# Fitting a minibinder to a Rhizobium PAS domain

How do you cover a surface that is both greasy and charged? That is the problem posed by our target, a PAS domain-containing protein from Rhizobium. Its site mixes leucines, valines and phenylalanines with arginines, lysines and exposed backbone, so a binder has to negotiate with groups that shed water readily and groups that hold on to it.

Here is the target: MTDPAFDTLKRLRFPLLLVSNEGLIVFASDAAQRVLLGIEIVSMPISCFVFDWERIRPVRKEPAIVDAEIFGRDGEYLAVKAVVFQLRSGGRWLSGLAIGNVDEPVQALR

And here is our starting minibinder, 70 residues long: QIYYYDKNIDFDKVDELGYSKEDLIKEVFGQYITELSENSDDSPEEIIEKAVKKTIKEYPNLRSLLFPPQ

Every structure and binding effect I describe comes from prediction, not measurement.

At the outset, the binder meets the target with helix 2, helix 3 and a C-terminal loop. In each round we make one mutation in the best design so far, which I call the template.

## Round 1: S37F

We begin on binder helix 2, where the small S37 sits against target L87 and R88. It becomes phenylalanine.

As a result, a great deal of predicted affinity is lost, and we keep the template. The variant cannot be placed reliably on the target, so I have no new contacts to describe. Most likely, the helix passes too close here to admit an aromatic ring.

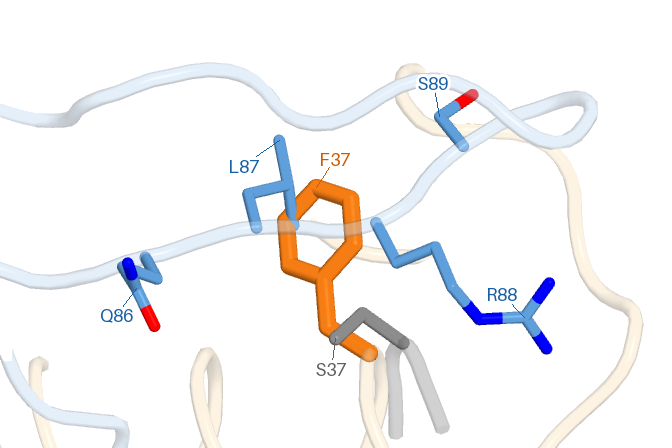
S37F, with the variant laid onto the template's pose: old side chain gray, new one orange, and target Q86, L87, R88 and S89 blue. The close-ups each come from a single predicted structure, whose polar contacts are dashed; the text counts only contacts that most of the models share.

## Round 2: F67L

In the binder's C-terminal loop, F67 rests on target T8, R11 and L12. We exchange its ring for leucine.

Benchmarked against the template, this variant ranks far higher for predicted binding, so F67L is carried forward. Leucine still touches target R11 and L12, but the whole binder shifts. Binder K26 reaches target F14, and binder E27 reaches target P63 and I65, while binder E22 leaves target I65, K81 and G100. The smaller side chain may let the binder settle better, with consequences far from the mutation.

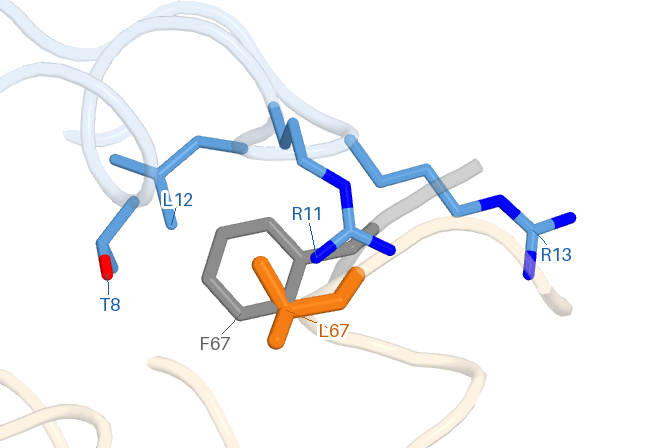
F67L beside target T8, R11, L12 and R13.

## Round 3: L66I

Next door, binder L66 leans on target F14 and shares a backbone hydrogen bond with target R13. We try its isomer, isoleucine.

In silico, L66I should not appreciably alter affinity, and the template stands. Isoleucine preserves those interactions, while binder E45 picks up target F6. Apparently, where this nonpolar side chain branches matters little.

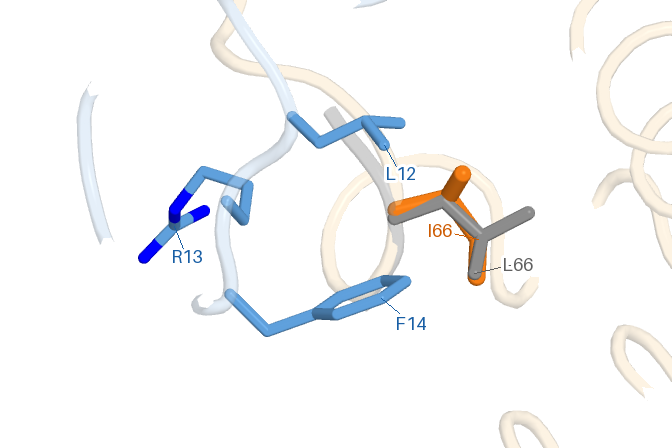
L66I with target L12, R13 and F14.

## Round 4: Q31N

Q31, on binder helix 2, touches target P63. Asparagine keeps the amide but shortens its reach by a methylene.

With this mutation, modelled affinity is lost, so glutamine stays. Yet asparagine still touches target P63, and binder T34 adds a hydrogen bond to the backbone of target K61. The contacts do not explain this loss.

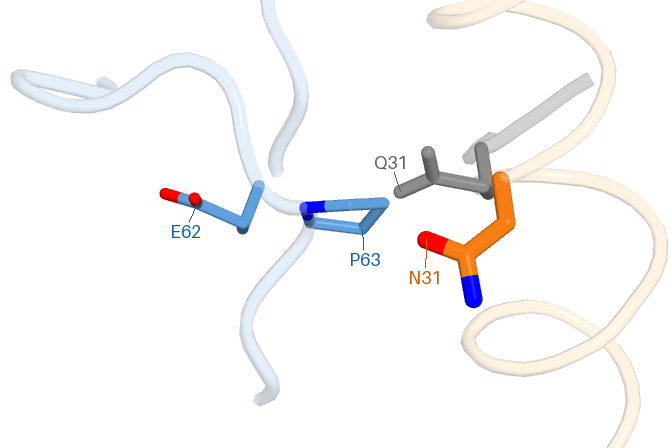
Q31N near target E62 and P63.

## Round 5: P68I

Back in the C-terminal loop, binder P68 lies against target R11. We replace it with isoleucine.

Against the template, the variant ranks higher for computed binding, and P68I joins F67L. Isoleucine touches target R11 and R13, and its backbone now hydrogen-bonds with R11, including a main-chain pairing. Binder T34 also meets target Q86, and binder Q70 meets target R11. Remember that proline has no backbone NH and restricts the chain's shape. Lifting those limits plausibly allows the new pairing.

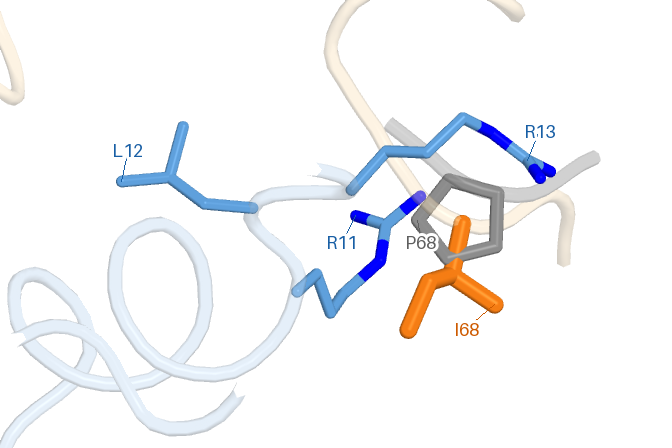
P68I alongside target R11, L12 and R13.

## Round 6: F29Q

On helix 2, binder F29 covers target F14 and L16. We put glutamine in its place.

In silico, F29Q should lower affinity, so we keep the ring. Glutamine holds on to target F14 but loses L16. Other contacts rearrange, with binder E27 trading target P63 for V83. My reading is that a polar amide is a poor cover for this oily patch.

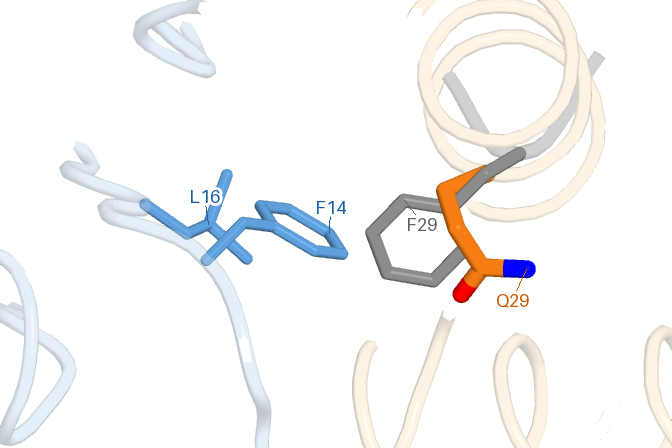
F29Q with target F14 and L16.

## Round 7: E45K

Now to binder helix 3, where E45 lies against target F6, L9 and F27. Lysine reverses its charge.

Predicted affinity is essentially neither gained nor lost, and the template is unchanged. Lysine retains target L9 and F27, though not F6. These partners are nonpolar, so the position probably works through the hydrocarbon stem that glutamate and lysine share.

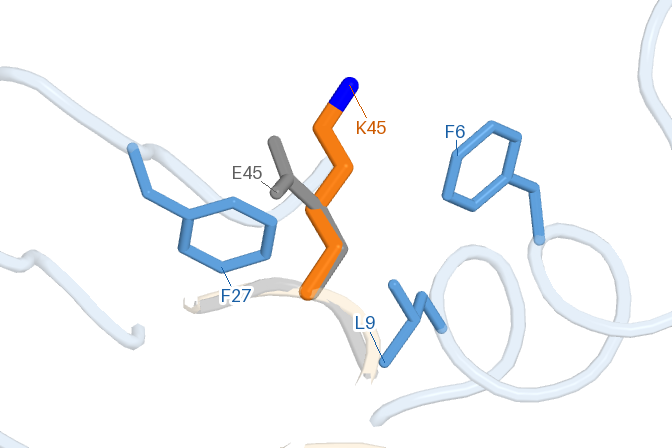
E45K among target F6, L9 and F27.

## Round 8: L66E

We return to binder L66, with its side chain on target F14 and its backbone paired with target R13. This time it becomes glutamate.

Compared with the template, L66E ranks far lower for predicted binding, and leucine stays. No trustworthy bound arrangement emerges. Since isoleucine is tolerated, I infer that the position needs a nonpolar group. Pressing a carboxylate against phenylalanine would strip away its water with little in return.

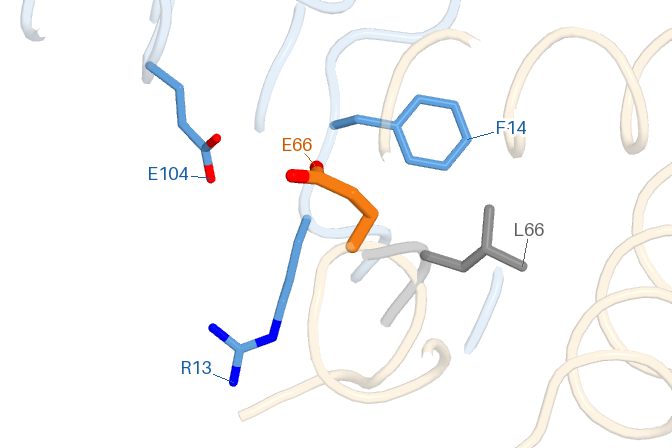
L66E with target R13, F14 and E104.

## Round 9: E27L

Binder E27, on helix 2, touches target P63 and I65. We change it to leucine.

In silico, this should raise affinity, and the template now carries E27L, F67L and P68I. Leucine contacts target P63, A64 and I65. The binder's N-terminus also engages: Y3 rests on target I65 and pairs with its backbone, while binder Y4 meets target R60. Contacts with target Q86 and A5 are lost elsewhere. Leucine probably suits this nonpolar patch better than a carboxylate does, and may help the N-terminus lie alongside.

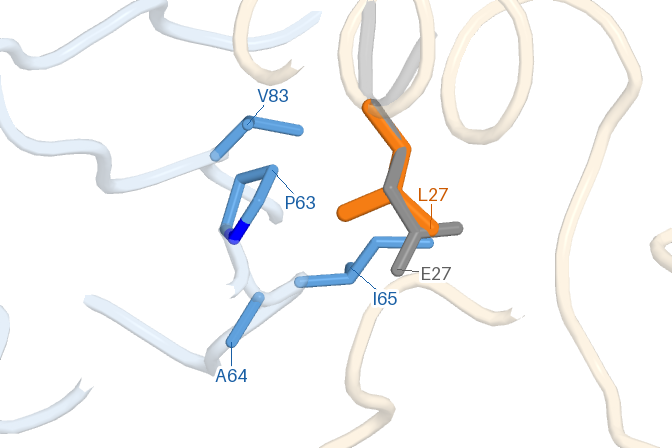
E27L beside target P63, A64, I65 and V83.

## Round 10: K53Q

On helix 3, binder K53 just grazes target T8. Glutamine removes its charge.

The result is no real gain or loss of computed affinity, so the template stays. Glutamine finds no lasting partner, and binder E49 slips off target F6. This position seems too peripheral for the swap to matter.

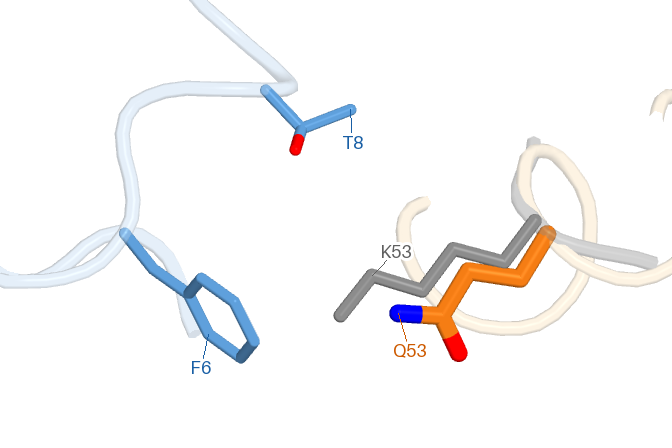
K53Q with target F6 and T8.

## Round 11: I33K

I33, on binder helix 2, nestles against target F85 and L87, both strand residues. We substitute lysine.

Benchmarked against the template, I33K ranks far lower for modelled binding and is set aside. Lysine forms a salt bridge with target E62 instead, and the binder moves. Binder E22 and I25 gain contacts, but binder Y3 and Y4 let go of target I65 and R60. So a new salt bridge can accompany a large predicted loss, presumably because it cannot repay the hydrophobic packing given up.

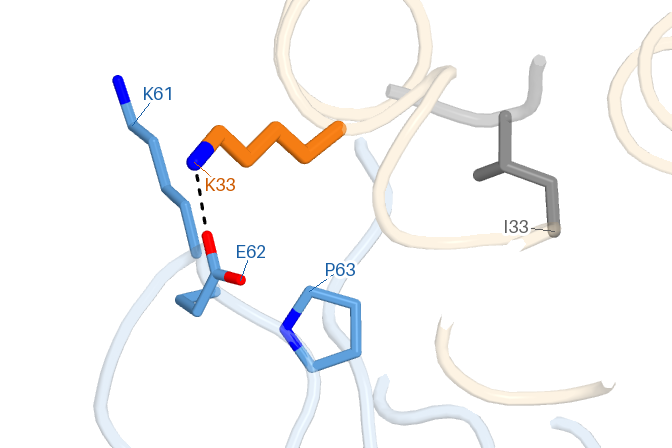
I33K, with the old binder laid onto the new pose, near target K61, E62 and P63.

## Round 12: E46D

Binder E46, on helix 3, touches target F6. Aspartate offers the same charge on a shorter stem.

By calculation, E46D should leave affinity about where it is, and we keep the template. Aspartate makes no persistent contact, binder E45 and E49 also lose target F6, and binder I48 loses target L18. That suggests the contacts with F6 are worth little.

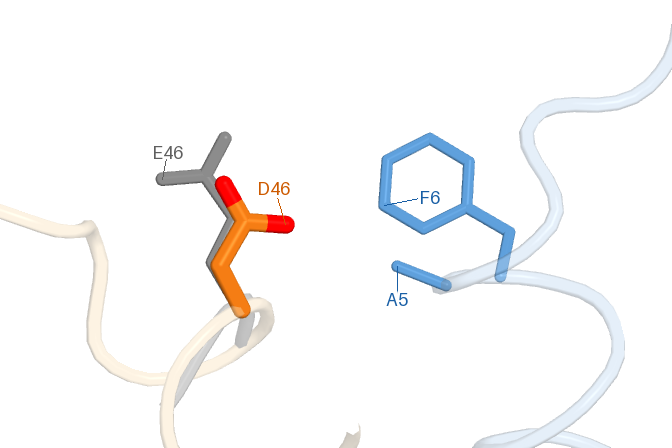
E46D with target A5 and F6.

## Round 13: D23W

Early in helix 2, binder D23 lies against target I65 and K81. We install tryptophan.

As a result, predicted affinity is lost, and aspartate stays. Tryptophan keeps the old partners and adds target A82, V83 and G100, while binder Y19 meets target K81. The broader footprint does not explain the loss. Perhaps a negative charge near K81 is useful, or the bulky ring fits with some strain.

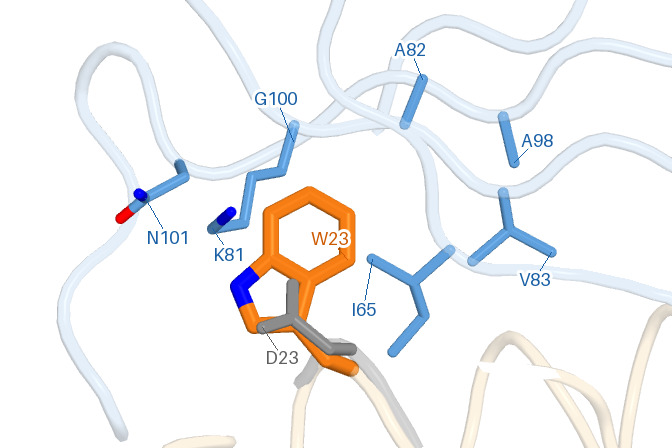
D23W among target residues including I65, K81, A82, V83 and G100.

## Round 14: E22S

Its helix 2 neighbour, binder E22, has no regular partner on the target in this template. We shorten it to serine.

The variant ranks about level with the template for predicted binding, so we do not adopt it. Serine is likewise unengaged. Elsewhere, binder T34 meets target K61 and binder E49 leaves target F6. Position 22 belongs to the starting interface, but in the present pose it appears to contribute little.

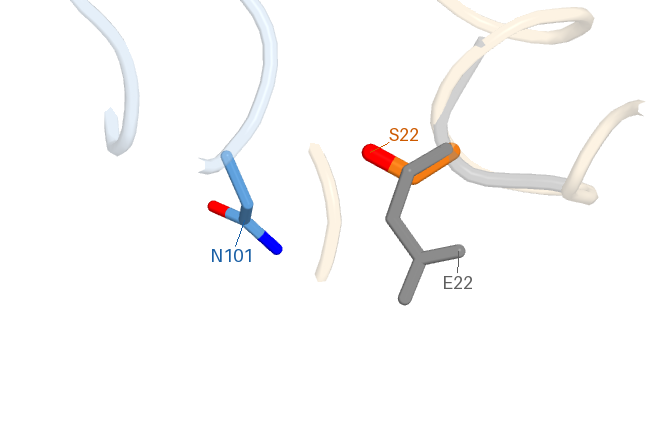
E22S with target N101.

## Round 15: K26F

One helical turn along, binder K26 stretches over target F14, V83 and A98. We make it phenylalanine.

In silico, K26F should hardly alter affinity, and lysine remains. The ring touches the same residues. Binder E22, I47 and E49 make new contacts, while helix 3 loses contacts with target F6. Lysine's long hydrocarbon stem may already supply the packing that this patch can use.

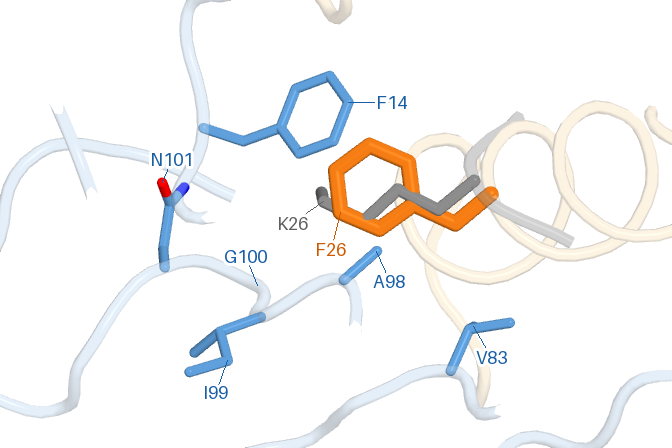
K26F among target residues including F14, V83 and A98.

## Round 16: E38D

Binder E38, on helix 2, forms a salt bridge with target K61. We shorten it to aspartate.

Computed affinity is neither noticeably gained nor lost, and the template holds. The bridge disappears, along with contacts from binder E46 and E49 to target F6 and a hydrogen bond from binder E49 to target T8. Surface ion pairs often earn little because water competes for the charges, and that may be the case here.

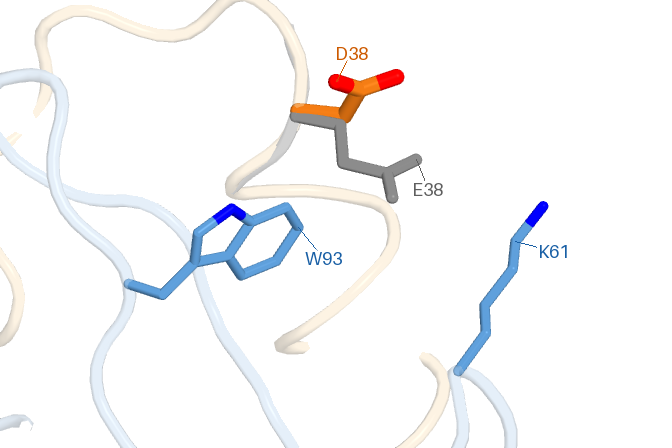
E38D with target K61 and W93.

## E27L, F67L and P68I together

Our best design overall carries E27L, F67L and P68I. It ranks far above the start for predicted binding, and its interface is modelled with confidence.

Here is its sequence: QIYYYDKNIDFDKVDELGYSKEDLIKLVFGQYITELSENSDDSPEEIIEKAVKKTIKEYPNLRSLLLIPQ

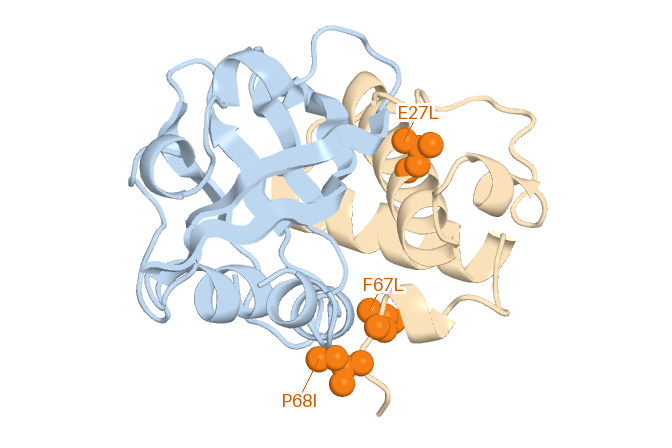
The whole final complex, target pale blue and binder pale orange, with the side chains changed by E27L, F67L and P68I as orange spheres.

So what does this target want? Along binder helix 2, the predictions favor nonpolar side chains: L27 on target P63, A64 and I65, F29 on target F14 and L16, and I33 on target F85 and L87. They also prefer a small serine to phenylalanine at binder position 37, glutamine to asparagine at 31, and aspartate to tryptophan at 23.

In the binder's C-terminal loop, they favor leucine or isoleucine at 66, leucine over phenylalanine at 67, and isoleucine over proline at 68, with the backbone free to pair with target R11 and R13. On helix 3, binder P44 and I48 sit on nonpolar target residues, though no round tests them. Binder positions 22, 26, 38, 45, 46 and 53 tolerate the mutations tried.

What the predictions discourage is polarity or charge at the hydrophobic anchors 29, 33 and 66, and large rings at 23 and 37. They favor nonpolar side chains that fit their patches, supported by hydrogen bonds to the target's backbone.